A phenylalanine on one helix of the target, a Crp/Fnr family transcriptional regulator from Eubacteriales, lies amid a hydrophobic patch where the first and third helices of a 63-residue minibinder meet. All structures here are computed, and each verdict on binding is a prediction from scoring a modelled interface, not a measurement.

Target sequence: MDRQALPALRHCYLCSGMTDEQILQFMDLAPGTIKLYEKGSLVFQQGDKPERLFVLIKGKACISRDTLAGKRLLIATIDRPGDVFGEVYLFIEEPYEVQAEAEERSVVLELPGTAFTAGTAAPAALGNLLKNNLLRVFAGKAYTLSNRVRVLGCGSIREKIAQYLLQRHSDGPGGVPSREQMAEYMNVARPSLSRELSRMQEEGIIELSGREITVKDQERLESYL

Starting binder: GFPEVMIRIYEIMQENISESTKISRVKSLVRSNPDLSKYELKFIVSLMSAVVDDPEAFKDLLN

Predicted starting complex, target first:
């Protein structure tokens, strides 16, 4: 396994709680391939059979689907070293219904589908870490989905902002999302989001600094829900 | 719903109990959630088959 992947794998949820030695042991049991993708290249495309999972080592990719109207629907952004993608379709054994495209020159670790079963051949401590990490990754993804459904179910943009800010945990290493990312998450127009955020700041409810949003009056924010 | 089921599965799997008891409780949880889609059931069965020692333990959930 290339040492190039090790810094990213330290941040990968599948490797949580592993020492560097244990990460290297995992990679020996589930030997992967490091591949370079130029901007605009597809990591996988709709209709492909899922046979591997992917870990971003460096760069940026996006998950998208083309609509019948020819519009490209952005589903997710993959921009943190250690981000895992493509794993859902691998588990359900269905052809991809989305594509993954490199948004810039990117380095991706591709692991065989047997990476999820590598724990059965490993020492018990490593195997238990891998199994627990796999469960935690998917529970976390389910939790994130539940949170988004709650925001999407709100009636007004202000209610959506309130729900989002009150349920928000630390965003992790990817940083604070842009207004464009927030607007997409909430399914609202970015100008409408920006106007409402400005109004909420004028009312003293929040403070805006670049991408940062600080809650100044939590009780008032809660009152919208 | 599916997100709550996934969170509860994680909680069950963290308990200090036998794997056979974990299997039984996860199956009971899934059966008590009949609104799970076929897609969601396939995902749960595949995930649980990867994380338990008996890969056949959950296949009867796929009708």
């Amino acid at each position: 396994m290339d040492r190039q992947a090790l810094p990213a794998l330290r941040h990968c949820y599948l490797c949580s709680g592993m020492t560097d030695e244990q990460i290297l042991q995992f990679m020996d049991l589930a030997p992967g391939t490091i591949k370079l993708y130029e901007k605009g290249s597809l990591v996988f495309q709709q209709g492909d059979k899922p046979e591997r999972l992917f870990v971003l080592i460096k760069g940026k990719a996006c998950i998208s689907r083309d609509t019948l109207a020819g519009k490209r629907l952005l589903i997710a952004t993959i921009d943190r070293p250690g981000d895992v993608f493509g794993e859902v379709y691998l588990f359900i054994e269905e052809p991809y219904e989305v594509q993954a495209e490199a948004e810039e020159r990117s380095v991706v670790l591709e692991l065989p589908g047997t990476a999820f079963t590598a724990g059965t051949a490993a020492p018990a401590a490593l195997g238990n870490l891998l199994k627990n990490n796999l469960l935690r990754v998917f529970a976390g993804k389910a939790y994130t989905l539940s949170n988004r459904v709650r925001v999407l179910g709100c009636g007004s943009i202000r209610e959506k902002i309130a729900q989002y800010l009150l349920q928000r945990h630390s965003d992790g290493p990817g940083g604070v999302p842009s207004r464009e990312q927030m607007a997409e998450y909430m399914n609202v127009a970015r100008p409408s989001l920006s106007r409402e955020l400005s109004r909420m700041q004028e009312e003293g409810i929040i403070e805006l600094s670049g991408r940062e949003i600080t809650v100044k009056d939590q009780e008032r924010l809660e009152s919208y829900l | 719903g599916f997100p709550e089921v996934m969170i509860r599965i994680y909680e069950i799997m963290q308990e200090n109990i036998s794997e056979s008891t974990k299997i039984s409780r996860v199956k009971s949880l899934v059966r008590s959630n009949p609104d799970l889609s076929k897609y969601e059931l396939k995902f749960i069965v595949s995930l649980m088959s990867a994380v338990v020692d008996d890969p056949e333990a959950f296949k009867d959930l796929l009708n």

That residue is target Phe138, surrounded by Phe91, Ile92, Leu134 and Leu135, with Glu94 and Glu97 at the rim. Each trial mutates the binder's current lead, initially the starting design, and is compared with it.

What follows from changing glutamate 4 to valine, methionine 6 to alanine and tyrosine 10 to methionine?

Prediction: The variant is far inferior by the score, with no reliable placement. Binder Met6 originally rests against target Phe138 and Ala142, and Tyr10 against target Leu135, Arg136 and Ala139, while Glu4 only grazes target Ser146. Lost packing is plausible, but no single mutation can be blamed.

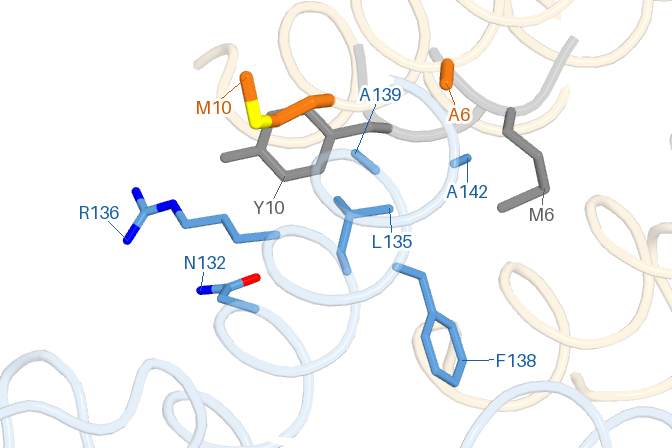
Tyrosine 10 to methionine and methionine 6 to alanine (old gray, new orange), near target Leu135 and Phe138 (blue). Throughout, dashed lines are the polar contacts of just the one model drawn; the discussion ignores those that don't recur across predictions.

How about methionine 6 to threonine, serine 46 to aspartate and aspartate 53 to tyrosine?

Prediction: By the score this is far inferior, and its position is uncertain. The mutations may disturb Met6's packing with target Phe138, Ser46's hydrogen bond to the target Phe91 backbone, or Asp53's salt bridge to target Lys131.

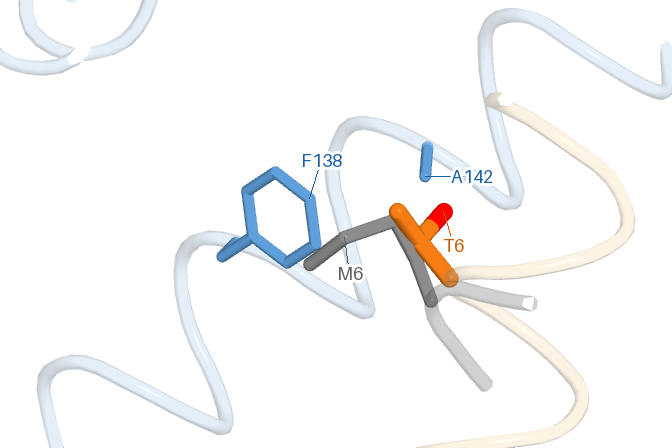
Methionine 6 to threonine, beside target Phe138 and Ala142.

What does leucine 47 to lysine do?

Prediction: Alone, it makes the design far inferior by the score, leaving no dependable complex. Binder Leu47 nestles among target Phe91, Leu134, Leu135 and Phe138, where burying a charge is probably costly.

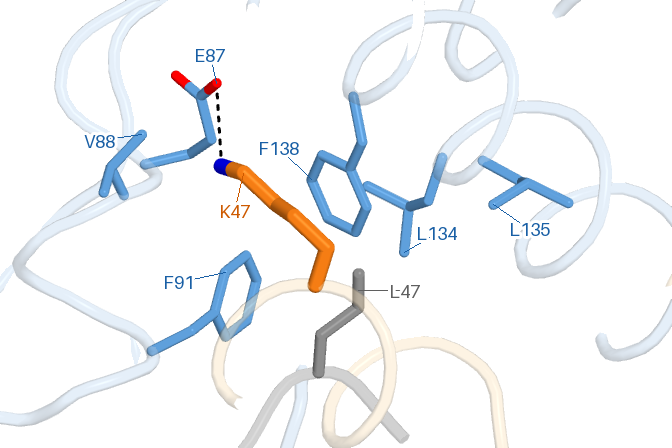
Leucine 47 to lysine, among target Phe91, Leu134, Leu135 and Phe138.

What comes of phenylalanine 43 to leucine, serine 46 to glycine and aspartate 53 to alanine?

Prediction: The score is about level, so the current lead stays. Binder Leu43 keeps target Ile92 and Phe138 but loses Phe91. Ser46's hydrogen bond and Asp53's salt bridge also disappear, suggesting that neither is essential in this combination.

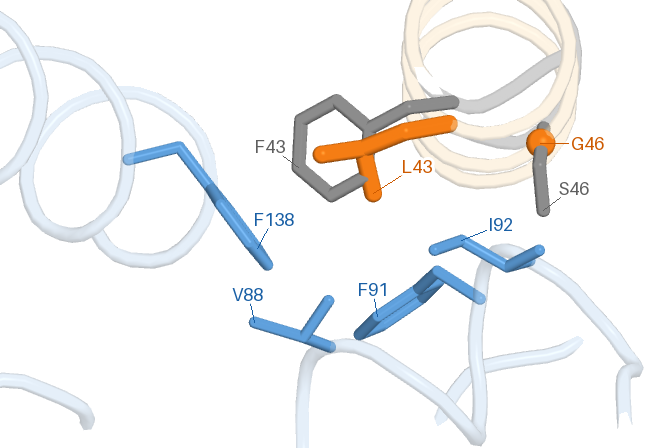
Phenylalanine 43 to leucine and serine 46 to glycine, near target Phe91, Ile92 and Phe138.

And methionine 6 to valine with serine 46 to asparagine?

Prediction: This pair is superior by the score and enters the current lead. Binder Val6 still meets target Phe138 and Ala142, Asn46 preserves the hydrogen bond to the target Phe91 backbone, and binder Ile7 gains target Ala142. Other contacts lapse, including binder Tyr39's hydrogen bond to target Glu97, so the contacts do not clearly explain the gain.

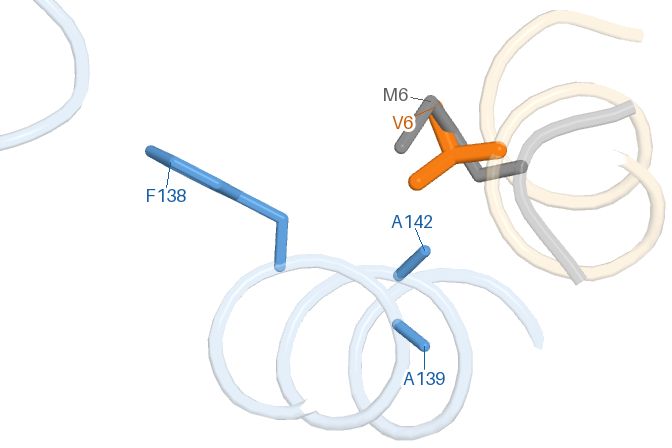
Methionine 6 to valine, beside target Phe138, Ala139 and Ala142.

How do proline 3 to phenylalanine and valine 51 to glycine fare?

Prediction: Together they are far inferior by the score and yield no trustworthy placement. Phenylalanine may crowd Pro3's seat against target Ala142, Leu145 and Ser146. Glycine removes the side chain touching target Lys131 and Leu135, and may loosen the third helix.

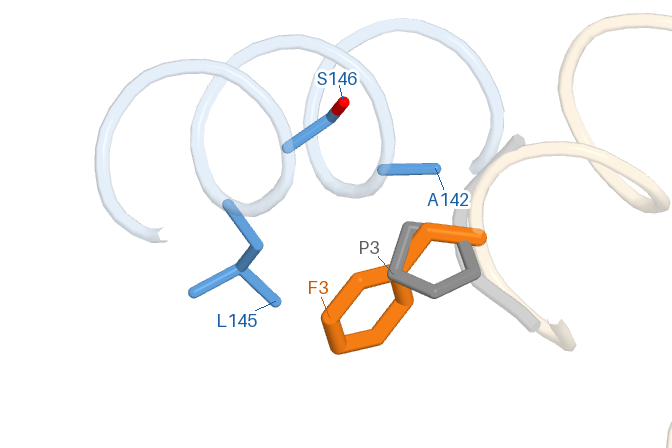
Proline 3 to phenylalanine, near target Ala142, Leu145 and Ser146.

What about phenylalanine 43 to glutamine, leucine 47 to tyrosine and alanine 50 to glycine?

Prediction: Far inferior by the score, this variant has no settled position. Binder Phe43 and Leu47 both cover target Phe91 and Phe138, a surface that probably disfavors the new polar groups. Binder Ala50 makes only glancing contact, though glycine could weaken its helix.

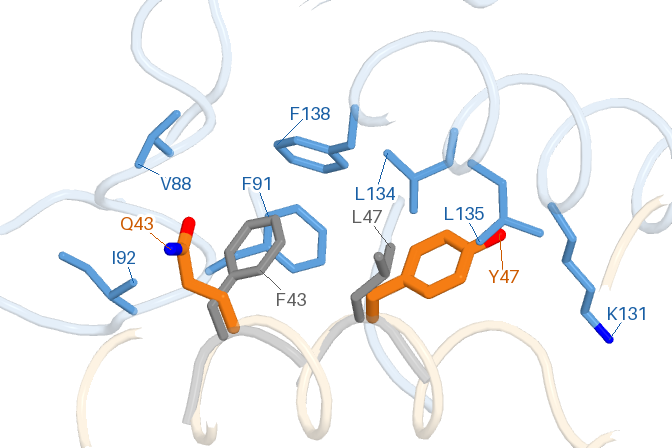
Leucine 47 to tyrosine and phenylalanine 43 to glutamine, overlaid on the earlier pose near target Phe91 and Phe138.

What happens with asparagine 46 to tyrosine, leucine 47 to aspartate and valine 51 to glutamate?

Prediction: The result is far inferior by the score and cannot be placed reliably. Acids replace hydrophobic side chains lying against target Leu135, and a bulky ring replaces the amide bonded to target Phe91. The charge at binder position 47 is a likely contributor, given the lysine trial.

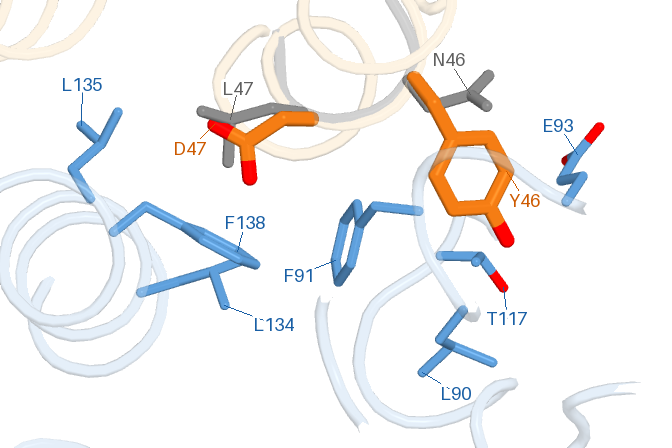
Leucine 47 to aspartate and asparagine 46 to tyrosine, overlaid on the earlier pose near target Phe91 and Leu135.

Where do proline 3 to lysine, isoleucine 7 to leucine and methionine 13 to leucine take the design?

Prediction: It becomes far inferior by the score, with an uncertain arrangement. In the current lead, Pro3 touches target Leu145, Ile7 target Tyr143, and Met13 target Leu135. Added charge or altered shape may spoil this fit along the first helix.

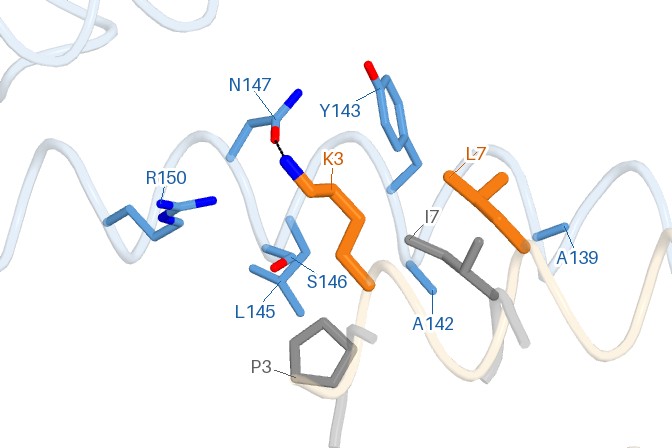
Proline 3 to lysine and isoleucine 7 to leucine, near target Ala142, Tyr143 and Leu145.

What is the effect of proline 3 to alanine, tyrosine 39 to serine and asparagine 46 to proline?

Prediction: The score rates it far inferior, and no convincing complex emerges. Smaller side chains replace those meeting target Leu145 and Glu94, while proline may kink the binder's third helix where it bonds to target Phe91.

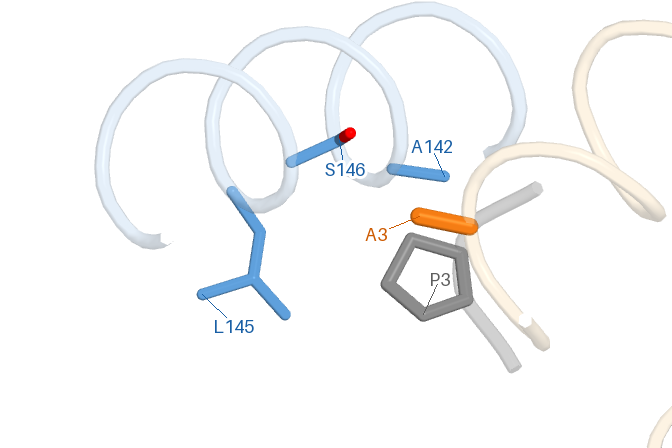
Proline 3 to alanine, beside target Ala142, Leu145 and Ser146.

How does the design respond to tyrosine 10 to arginine, lysine 42 to arginine and asparagine 46 to aspartate?

Prediction: It is far inferior by the score and lacks a clear placement. Binder Tyr10 lies against and hydrogen bonds to target Arg136, which could repel another arginine. Aspartate lacks Asn46's hydrogen bond donor, and replacing Lys42 may disturb its salt bridge with target Glu94.

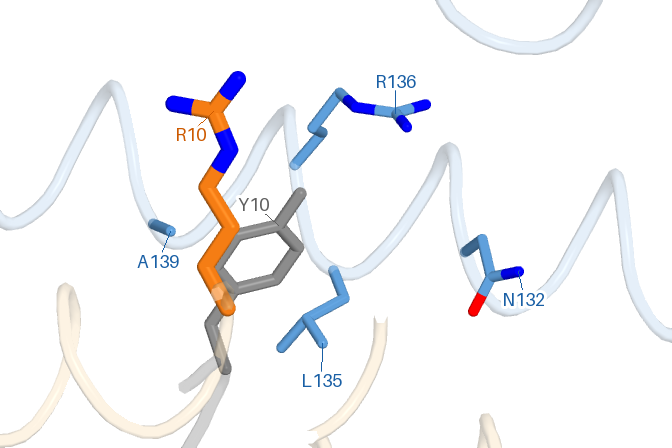
Tyrosine 10 to arginine, near target Leu135, Arg136 and Ala139.

What of glutamine 14 to alanine, tyrosine 39 to leucine and phenylalanine 43 to tyrosine?

Prediction: This combination is far inferior by the score. Binder Ala14 loses the hydrogen bond to target Asn132, while Leu39 still touches target Glu94. Binder Tyr43 loses target Phe91 and brings a hydroxyl toward target Ile92 and Phe138. The missing bond or the added polarity could be responsible.

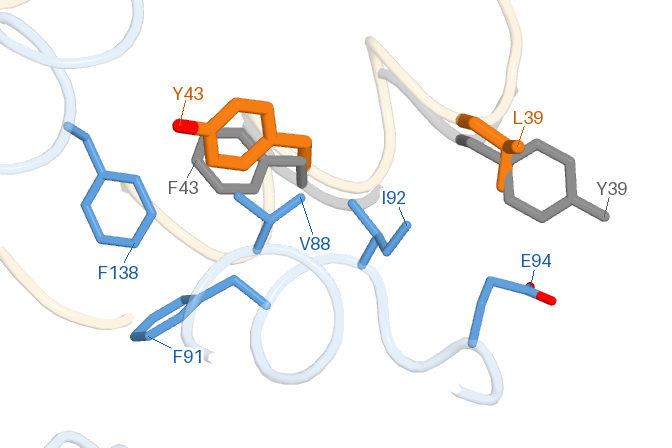
Phenylalanine 43 to tyrosine and tyrosine 39 to leucine, near target Ile92, Glu94 and Phe138.

What does tyrosine 39 to arginine do?

Prediction: Superior by the score, it joins the current lead. Binder Arg39 keeps tyrosine's contact with target Glu94 and adds salt bridges to both Glu94 and Glu97. Matching this acidic loop with a positive charge is the likely benefit.

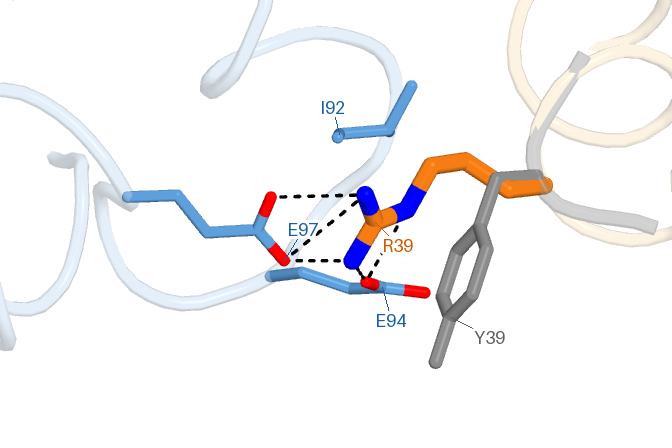
Tyrosine 39 to arginine, beside target Ile92, Glu94 and Glu97.

And phenylalanine 43 to valine?

Prediction: Valine is inferior by the score. It retains target Ile92 and Phe138 but no longer reaches Phe91. The earlier leucine variant loses that contact too and stays level, so valine's short, branched shape may simply fill the space less well.

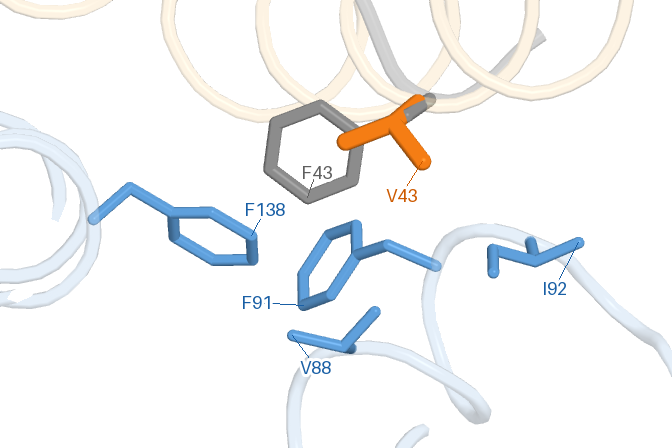
Phenylalanine 43 to valine, among target Val88, Phe91, Ile92 and Phe138.

How do valine 6 to tryptophan, methionine 13 to lysine and phenylalanine 43 to leucine fare?

Prediction: By the score, they are far inferior. Binder Trp6 trades target Phe138 for Leu135, and Lys13 brings a charge beside that same leucine. Binder Asn46 also stops packing against target Phe91. Leu43 keeps phenylalanine's partners here, so the other mutations are likelier causes.

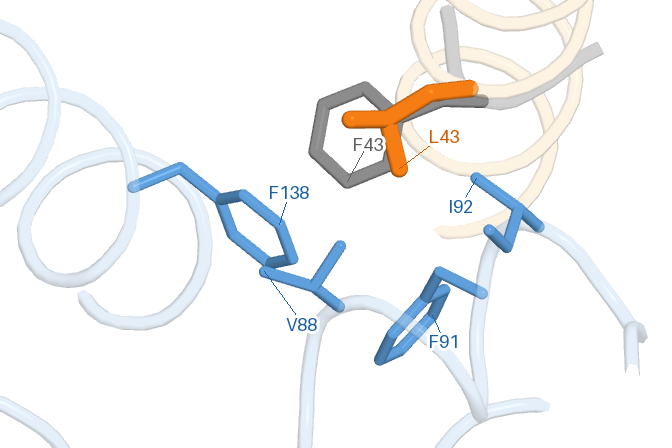
Phenylalanine 43 to leucine, among target Val88, Phe91, Ile92 and Phe138.

What comes of tyrosine 10 to tryptophan, glutamate 15 to glutamine and phenylalanine 43 to leucine?

Prediction: The variant is far superior by the score and becomes the current lead. Binder Trp10 retains target Leu135, Arg136 and Ala139 and extends to Asn132. Binder Leu43 exchanges target Phe91 for Val88, and Ile9 now reaches target Leu135. Position 15, in a binder loop, makes no lasting contact either way. The broader ring may improve packing, but its share is not isolated.

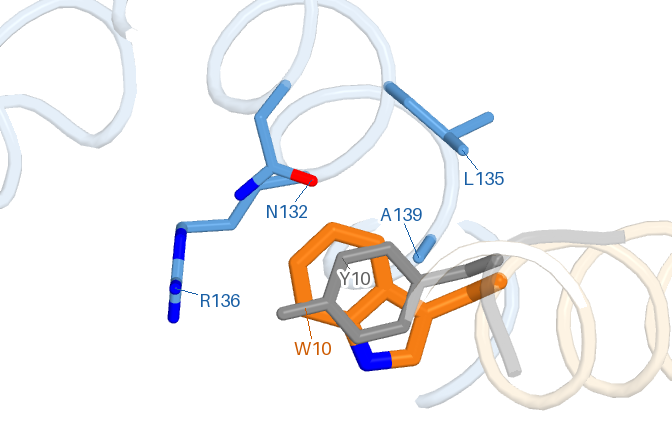
Tyrosine 10 to tryptophan, near target Asn132, Leu135, Arg136 and Ala139.

Which design is best overall?

It carries Val6, Trp10, Gln15, Arg39, Leu43 and Asn46, is far superior to the start by the score, and has a confidently predicted interface.

Final binder: GFPEVVIRIWEIMQQNISESTKISRVKSLVRSNPDLSKRELKLIVNLMSAVVDDPEAFKDLLN

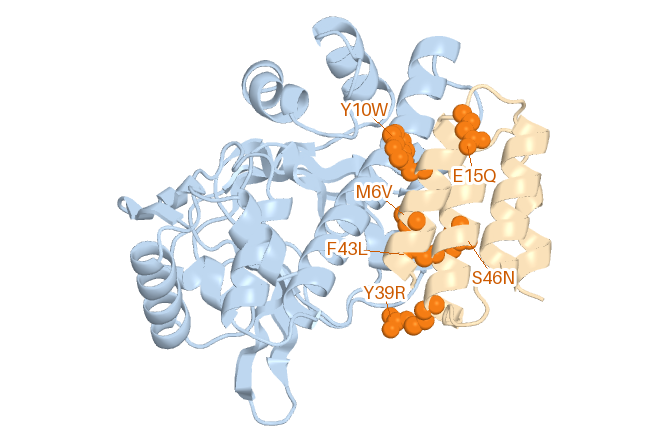
The final complex, with the target pale blue, the binder pale orange and mutated side chains as orange spheres.

What does this target want from a binder?

The predictions favor hydrophobic cover around target Phe138, supplied by binder Val6, Leu43 and Leu47. They also favor keeping binder Pro3, Ile7, Met13 and Val51 around that core, with a broad aromatic ring at position 10. At the edges, the preferred design pairs Arg39 with target Glu94 and Glu97, Asn46 with the target Phe91 backbone, and Gln14 with target Asn132.

Single mutations argue against lysine at binder position 47 and valine at 43. Less certainly, combined mutations argue against acids at 46, 47 or 51, positive charges at 3, 10 or 13, polar groups at 43, great bulk at 3 or 6, and proline within the third helix.